The target was a FAD-binding FR-type domain-containing protein from Pseudomonadota.

Target sequence: MAKPTPRVLEVIGTRYITPNMCRVTLGGAGMVDFPIDQESAYIKLMFPQDADSRPLMRTYTVSVQREDAIDVDFALHETEGPASAWARNAQVGNQILIGGPGPKKAH

Starting nanobody, numbered sequentially along the chain: QVQLVESGGGLVRTGGSLRLSCAASGSGVFIVITKWYRQAPGLQREWIATIWFGYADKYASSVEGRFTGSRENEETVYLYLNNLEPEDTAVYYCEVWIYSTERDYWGQGTQVTVSS

In silico complex, binder last:
Amino acid sequence: MAKPTPRVLEVIGTRYITPNMCRVTLGGAGMVDFPIDQESAYIKLMFPQDADSRPLMRTYTVSVQREDAIDVDFALHETEGPASAWARNAQVGNQILIGGPGPKKAH
Amino acid sequence: QVQLVESGGGLVRTGGSLRLSCAASGSGVFIVITKWYRQAPGLQREWIATIWFGYADKYASSVEGRFTGSRENEETVYLYLNNLEPEDTAVYYCEVWIYSTERDYWGQGTQVTVSS
């Protein structure tokens, strides 16, 4: 089965919603034709690793959806992984590649 | 099936510039990572650049400041070679990781020759 075409999204904002939870708002041209009604849907974010490594793909959910943007929540841990590091350092204008959205969670 | 073709090599004088191209063809191709390597006669293949979608590019110290990668579109990546020196003479290869197949592909190589 062919994977969905990936989307290029752009960070348009970040904020901490709790001390351990960073909300990143993603928008930009990659939101064109993003399906409606996708809150709780799965998306896969791709993060860089070492130069000789393949990308790290991690599943996240669409926490909030707006017409031209989605919010994705990053749980931050004491031991920082690539996704948490990306979220802590995300700045407006940074780009990220995502796959999906996929099927929404049951119920 | 994905096919990968490098081009843009040639003969250039010291101080000159070239643009190498790494182009993939096939249905649904989206290049996420491009790595550039070169191999001079009698030497081992040397990594020189990684062009990562949405992240800072990385370069070997031997080429940093002179070589610049860029992404033309989902299927094509360039490597700009500036201020070329005879020591840059080599066959240049690209290796790409493609989203839909989650596999790496290599090109055939393109010759760069820098004359004095």

All structures and binding effects described here were computed, not measured.

The first round applied Y55N+S100A to the starting design. In the nanobody's CDR2, Tyr55 had rested against target Pro48 and Trp86, while Ser100 in CDR3 only grazed target Lys3. With both in place, the binder was predicted to roughly match its parent, which was retained. Asn55 only brushed target Gly93 and Asn94, and Ala100 still grazed Lys3. The tyrosine's packing apparently contributed little in this pose.

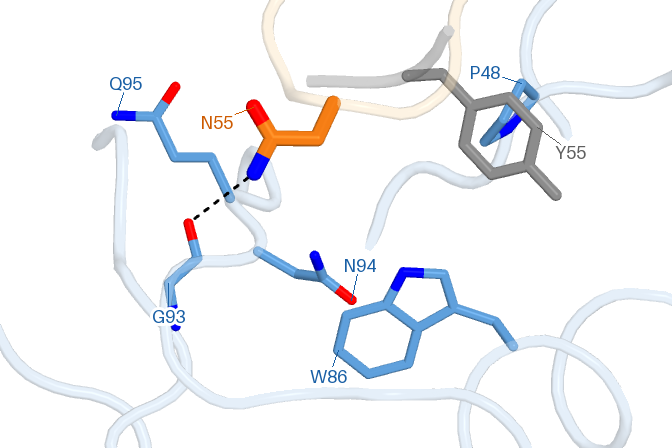
Y55N near target Pro48, Trp86, Gly93 and Asn94, with the old side chain gray, the new one orange and target residues blue. In every panel, a dashed line is a polar contact in that particular model; some don't hold up in repeat predictions, and the text doesn't count them.

Round 2 tried F30L+Y99N+E102P. Phe30 in CDR1 had lain against target Pro6, Val8 and Leu97. In CDR3, Tyr99 had met target Lys3, Pro6 and Met46, and Glu102 had formed a salt bridge with Lys3. The computed effect on binding was strongly negative, and no reliable pose emerged. Removing aromatic surface and a charge while constraining the loop with proline may have been too much at once.

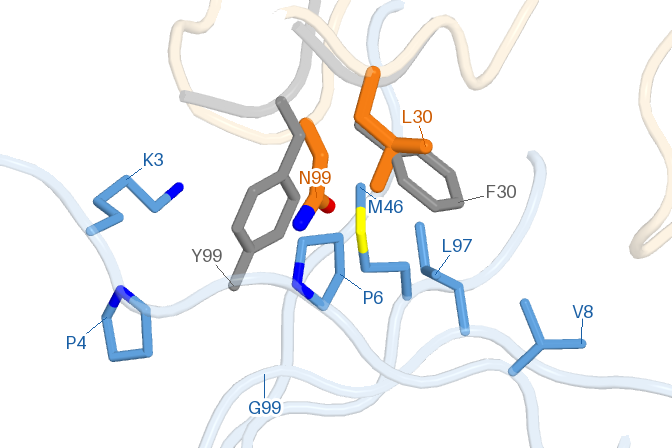
F30L and Y99N overlaid on the parent's pose, near target Lys3, Pro6, Val8, Met46 and Leu97.

Round 3 introduced G28D+V29I+F53Y. The CDR1 residues Gly28 and Val29 had no steady contacts, and Phe53 in CDR2 had sat on target Val8 and Leu97. Binding was expected to strengthen, and this variant became the parent. Asp28 and Ile29 made no steady contacts either, but Tyr53 extended its reach to target Pro6. Binder Lys35 and Tyr55 gained hydrogen bonds to the target backbone at Asp52 and Met46, respectively, while binder Phe30 and Val32 left Leu97. The tyrosine was a plausible cause, though it was not tested alone.

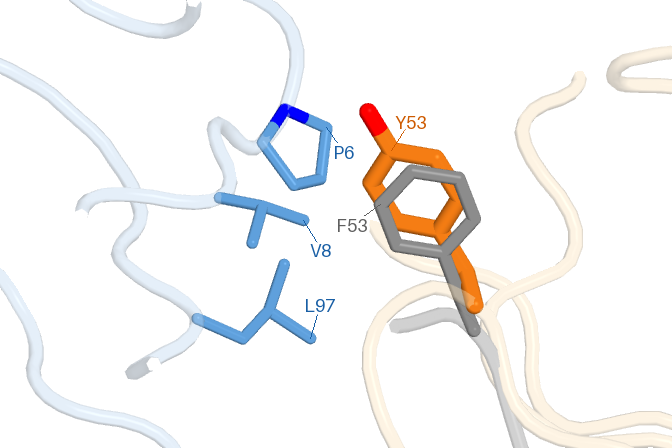
F53Y beside target Pro6, Val8 and Leu97, with the two binders superimposed.

Round 4 made W52R+D104Y. Trp52 in CDR2 had leaned on target Pro48 and Pro55, and Asp104 in CDR3 had skimmed target Arg54. With these substitutions, the modelled binder fell far short of the parent. Arg52 hydrogen-bonded to the backbone of target Gln49 and Tyr104 lay against Arg54, but the pose shifted and binder Tyr55 lost its bond to target Met46. A flexible, charged chain was probably a poor replacement for a broad ring against prolines.

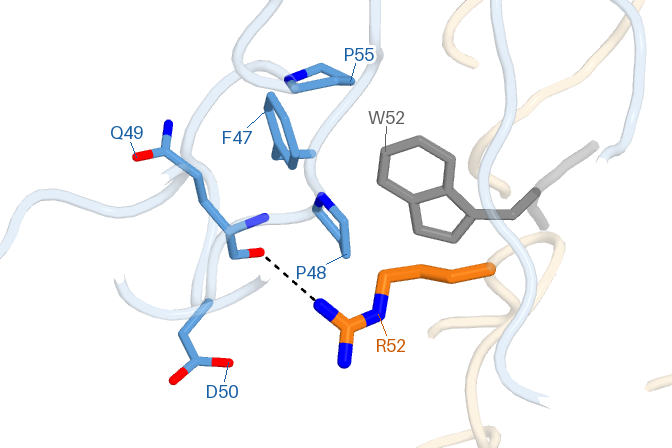
W52R among target Pro48, Gln49, Asp50 and Pro55.

Round 5 combined D28W+Y53I+Y99E. Binder Asp28 had been free of steady contacts, and Tyr53 had covered target Pro6, Val8 and Leu97. Binder Tyr99 had met target Pro6, Met46 and Gly99 and bonded to the Gly100 backbone. Computed against the parent, the outcome was sharply negative, with no trustworthy pose. Losing both tyrosines, one for a charge on a largely nonpolar patch, was a likely reason.

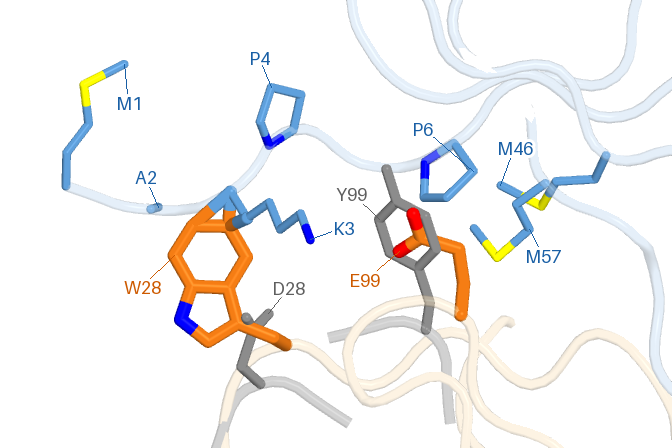
Y99E and D28W near target Lys3, Pro4, Pro6, Met46 and Met57.

Round 6 tested D28Y+T50I, at binder positions in CDR1 and CDR2 that had made no steady contact. The interaction was predicted to weaken. Tyr28 reached target Pro4, while Ile50 found no partner. Binder Phe30 and Val32 returned to target Leu97, but the Tyr53 contact and the backbone bonds gained in round 3 disappeared. The added bulk may have nudged the binder out of its better seating.

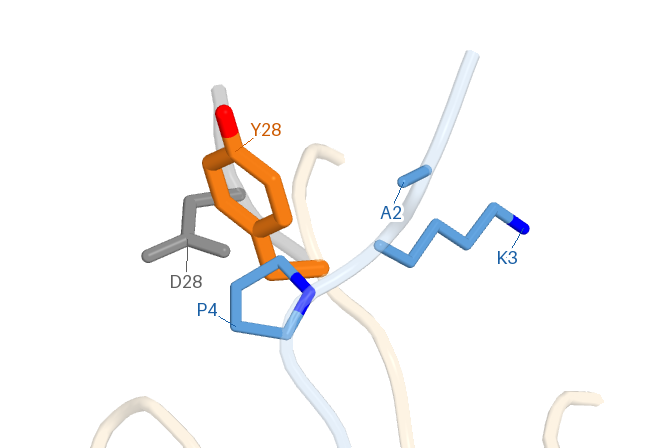
D28Y beside target Ala2, Lys3 and Pro4.

Round 7 made the single substitution G54M in CDR2, where glycine had only brushed target Val8 and Gln95. With methionine in place, the binder appeared in the model to underperform the parent. Met54 spread over target Val8, Gln95, Ile96 and Leu97, yet neighbouring Tyr53 came off target Pro6. More packing did not help, perhaps because the loop needed glycine's small size or backbone freedom.

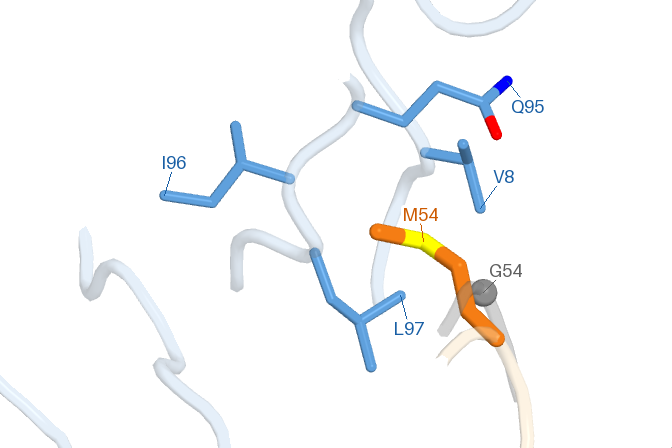
G54M beside target Val8, Gln95, Ile96 and Leu97.

Round 8 applied K58R+W97F+D104S. Lys58 in CDR2 had no steady partner, Trp97 in CDR3 had lain on target Arg54, Pro55 and Met57, and binder Asp104 had grazed Arg54. The computed outcome was a large loss of binding. Arg58 skimmed target Gln49 and Ala51, Phe97 kept only Pro55 and Met57, and Ser104 lost touch. Binder Ile33, Lys35 and Trp52 also shed contacts, suggesting a looser hold on the target loop from Asp52 to Pro55.

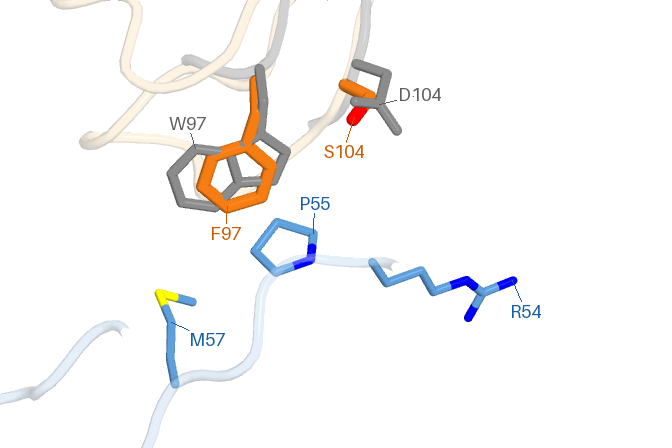
W97F and D104S near target Arg54, Pro55 and Met57.

Round 9 tried D28A+Y55F+S100G. Binder Asp28 had no steady contact, and Ser100 had brushed target Lys3. Binder Tyr55 had by now settled on target Pro48, Ile96 and Leu97, bonding to the backbone at Met46 and Leu97. Binding was expected to weaken greatly. Phe55 retained only Pro48, Ala28 grazed Lys3, and Gly100 of the binder made no steady contact. The missing hydroxyl was a likely cause, though not an isolated one. Tyr55 had lacked these bonds in round 1, which could explain the earlier tolerance of its removal.

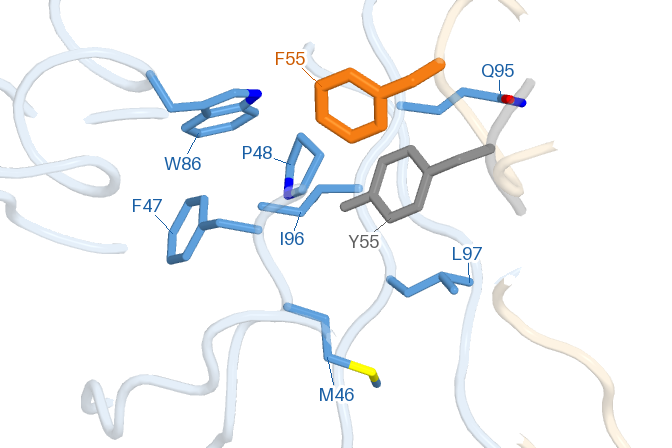
Y55F among target Met46, Pro48, Ile96 and Leu97.

Round 10 brought together T50I+W97F+E102Y. Binder Thr50 had no steady partner, and Trp97 had covered target Arg54, Pro55 and Met57. Binder Glu102 had paired with target Lys44 and rested on Met57. With all three changed, predicted binding was far below the parent's, and no dependable pose was found. Losing the salt bridge could have contributed, but there were no contacts to show it.

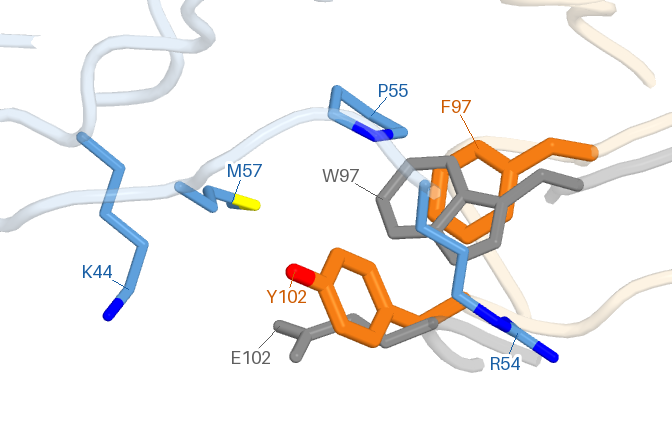
E102Y and W97F near target Lys44, Arg54, Pro55 and Met57.

Round 11 altered CDR3 with W97F+Y99L. Binder Trp97 had lain on target Arg54, Pro55 and Met57, and Tyr99 had spanned target Pro6, Met46 and Gly99 while bonding to Gly100. The computed result was strongly unfavorable. Phe97 held only Met57, and Leu99 kept Pro6 and Met46 but reached neither glycine. Shrinking both aromatics probably left this surface poorly covered, despite a new bond from binder Thr50 to target Ala51.

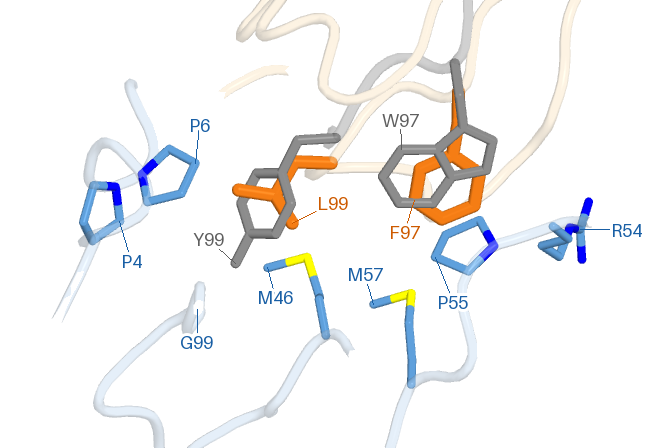
Y99L and W97F near target Pro6, Met46, Arg54, Pro55, Met57 and Gly99.

Round 12 made I33Q alone, in CDR1, where isoleucine had pressed against target Arg54 and Pro55. The interaction was predicted to strengthen, and the variant became the parent. Gln33 kept Pro55 and added a hydrogen bond to the backbone of target Ser53. Binder Thr50 bonded to the backbone of target Ala51, Lys58 settled on that residue, and framework Trp47 met target Asp52. An amide seemed to suit the loop's exposed backbone and to help its neighbours seat.

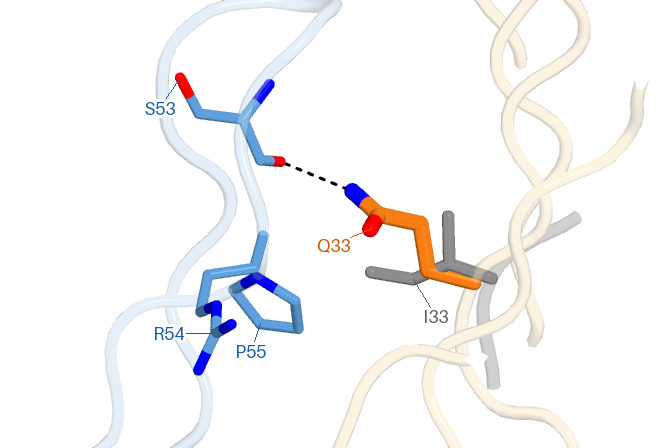
I33Q beside target Ser53, Arg54 and Pro55.

Round 13 tested K58V+W97F. Binder Lys58 had rested on target Ala51, and Trp97 on target Met46, Pro55 and Met57. With this pair, the binder was predicted to outbind the parent, and it took over that role. Val58 kept Ala51, while Phe97 lay on target Arg54, Pro55 and Met57. Binder Val32 took up Met46, Tyr99 reached Met57, and Glu102 gained a backbone bond to Arg54, although Tyr53 left target Val8. Phe97 had featured in three losing variants, so its value may have depended on Gln33 or its other companions, or the gain may have come from Val58.

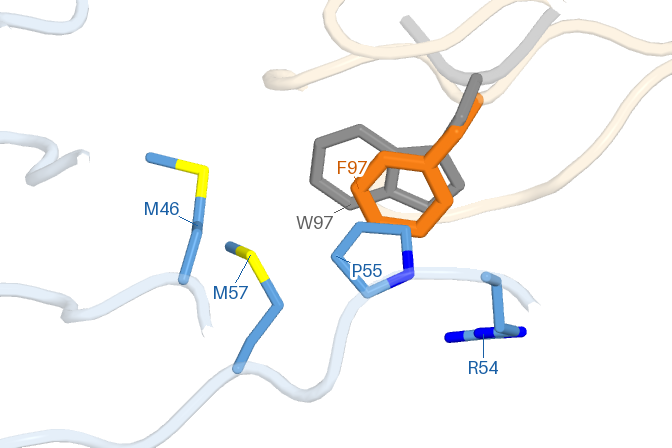
W97F among target Met46, Arg54, Pro55 and Met57.

Round 14 applied Y99L+R103E+D104S in CDR3. Binder Tyr99 had covered target Pro6, Met46, Met57 and Gly99 and bonded to Gly100. Binder Arg103 had no steady partner, and Asp104 had formed a salt bridge with target Arg54. The computed effect on binding was negative. Glu103 took over the bridge as Ser104 fell back to a light touch, but Leu99 held only Pro6 and Met46. The relocated charge apparently could not make up for what was lost.

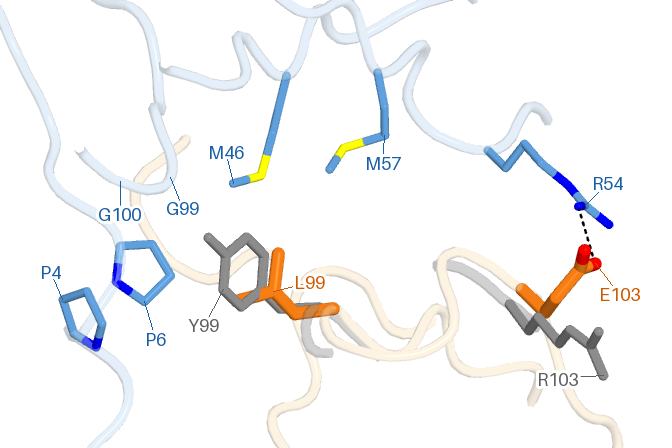
Y99L and R103E near target Pro6, Met46, Arg54, Met57, Gly99 and Gly100.

Round 15 paired G54M+Y99V. Binder Gly54 had skimmed target Val8 and Gln95, and Tyr99 had stretched from target Pro6, Met46 and Met57 to Gly99 and Gly100. Binding was expected to weaken. Met54 again covered target Val8 and Gln95 through Leu97, and binder Tyr53 again left target Pro6, losing a backbone bond there. Val99 reached only Pro6 and Met46. Since G54M had been unfavorable alone, the valine's share was uncertain.

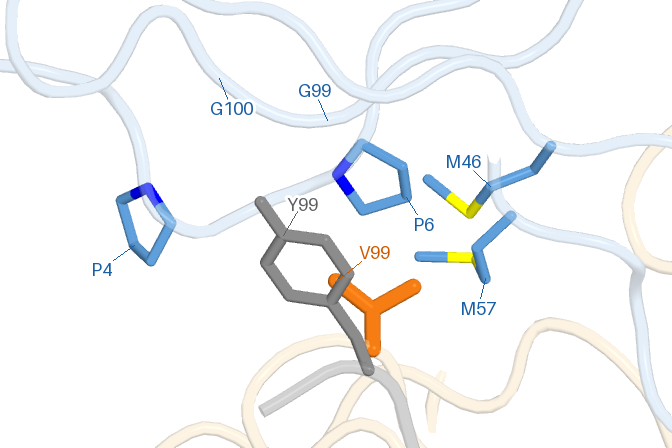
Y99V near target Pro6, Met46, Met57, Gly99 and Gly100.

Round 16 made Q33E, replacing the binder glutamine that had bonded to target Ser53 and rested on Pro55. With glutamate in place, the modelled binder was far weaker than the parent. Glu33 kept Pro55 but lost the bond, binder Lys35 rearranged its contacts, and Trp47 left target Asp52. Glutamate has nearly the same shape but cannot donate a hydrogen bond to a backbone carbonyl, which probably mattered. Its charge may also have been unwelcome near Asp52.

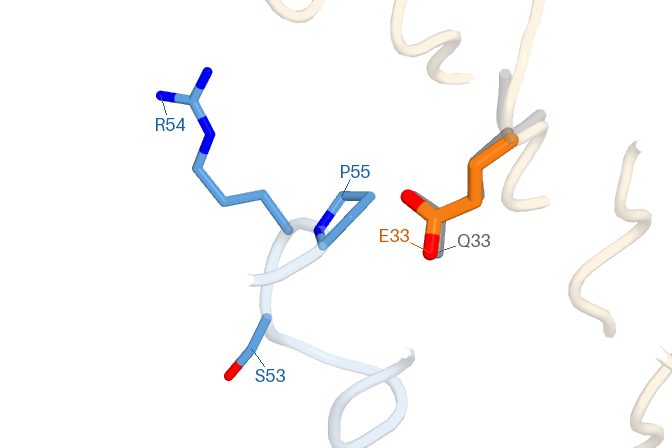
Q33E beside target Ser53, Arg54 and Pro55.

Round 17 tried Q33L+Y99F+R103A. Binder Gln33 and Tyr99 had bonded to the target backbone at Ser53 and Gly100, respectively, besides their packing, while Arg103 had no steady contact. Computed against the parent, the outcome was heavily negative. Leu33 stayed on target Pro55, Phe99 lay on target Thr5, Pro6, Met46 and Gly99, and Ala103 grazed target Arg54. Both bonds vanished, as did binder Tyr53's bond to Pro6, suggesting that nonpolar contact alone was insufficient.

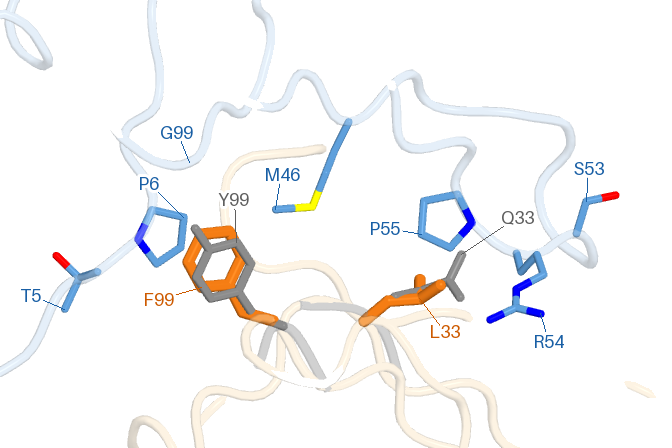
Y99F and Q33L near target Thr5, Pro6, Met46, Ser53, Pro55 and Gly99.

Round 18 made F97L, where the binder's ring had met target Arg54, Pro55 and Met57. Binding was predicted to persist about unchanged, and the parent was kept. Leu97 of the binder held Pro55 and Met57, while Val32, Gln33 and Tyr99 each lost some packing. A medium-sized hydrophobic side chain seemed to be enough here.

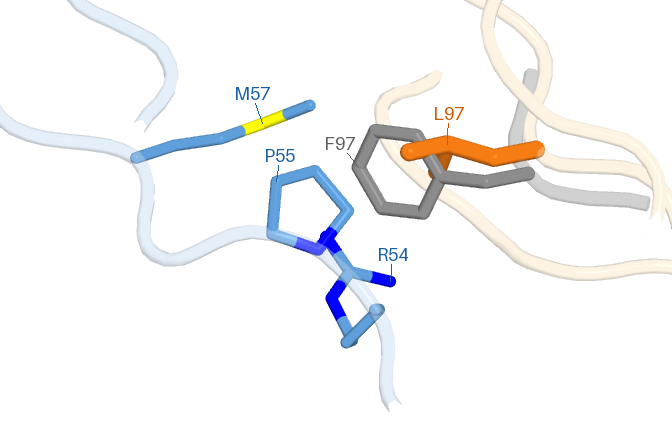
F97L beside target Arg54, Pro55 and Met57.

Round 19 tested Y53N. The binder's tyrosine had lain on target Pro6 and Leu97 and bonded to the Pro6 backbone. With asparagine in place, predicted binding fell below the parent's. Asn53 only brushed Leu97 and was probably too short to supply either the packing or the bond.

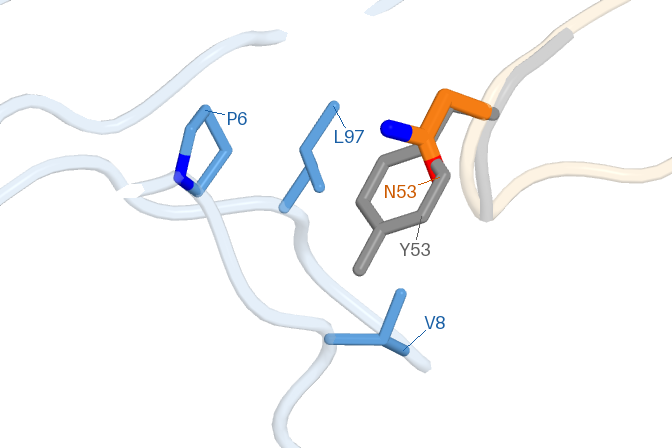
Y53N beside target Pro6, Val8 and Leu97.

The best design was the round 13 variant, carrying G28D+V29I+I33Q+F53Y+K58V+W97F. It was predicted to bind far better than the starting nanobody, with a confidently modelled interface.

Its sequence: QVQLVESGGGLVRTGGSLRLSCAASGSDIFIVQTKWYRQAPGLQREWIATIWYGYADVYASSVEGRFTGSRENEETVYLYLNNLEPEDTAVYYCEVFIYSTERDYWGQGTQVTVSS

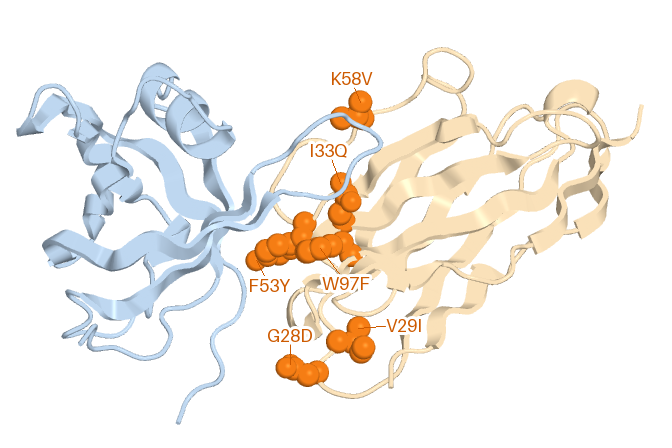
The final complex, with the target pale blue, the binder pale orange and side chains that differ from the start as orange spheres.

For this target, the predictions favored side chains that combined packing with hydrogen bonds to exposed backbone. The clearest case was a neutral amide at binder position 33, facing target Ser53 and Pro55. Tyrosines served similarly at binder position 53, against target Pro6 and Leu97; at 55, against Met46, Pro48 and Leu97; and at 99, against Pro6, Met46, Met57 and Gly100. The evidence for Tyr55 and Tyr99 came only from combined substitutions.

Around these, the preferred design kept binder Phe30 on target Thr5 and Pro6, Trp52 on the target's Pro48 and Pro55, and phenylalanine at 97, where leucine did about as well. Binder Lys35, Trp47, Thr50 and Val58 lined the target loop from Ala51 to Ser53, and the acidic Glu102 and Asp104 paired with target Lys44 and Arg54.

The predictions argued against glutamate at binder position 33, methionine in place of Gly54 and a short polar residue at 53. Less directly, they disfavored isoleucine at 50, arginine at 52 and any tested replacement for Tyr99. Extra contact did not pay when it came with the loss of the backbone hydrogen bonds or of Tyr53's hold on target Pro6.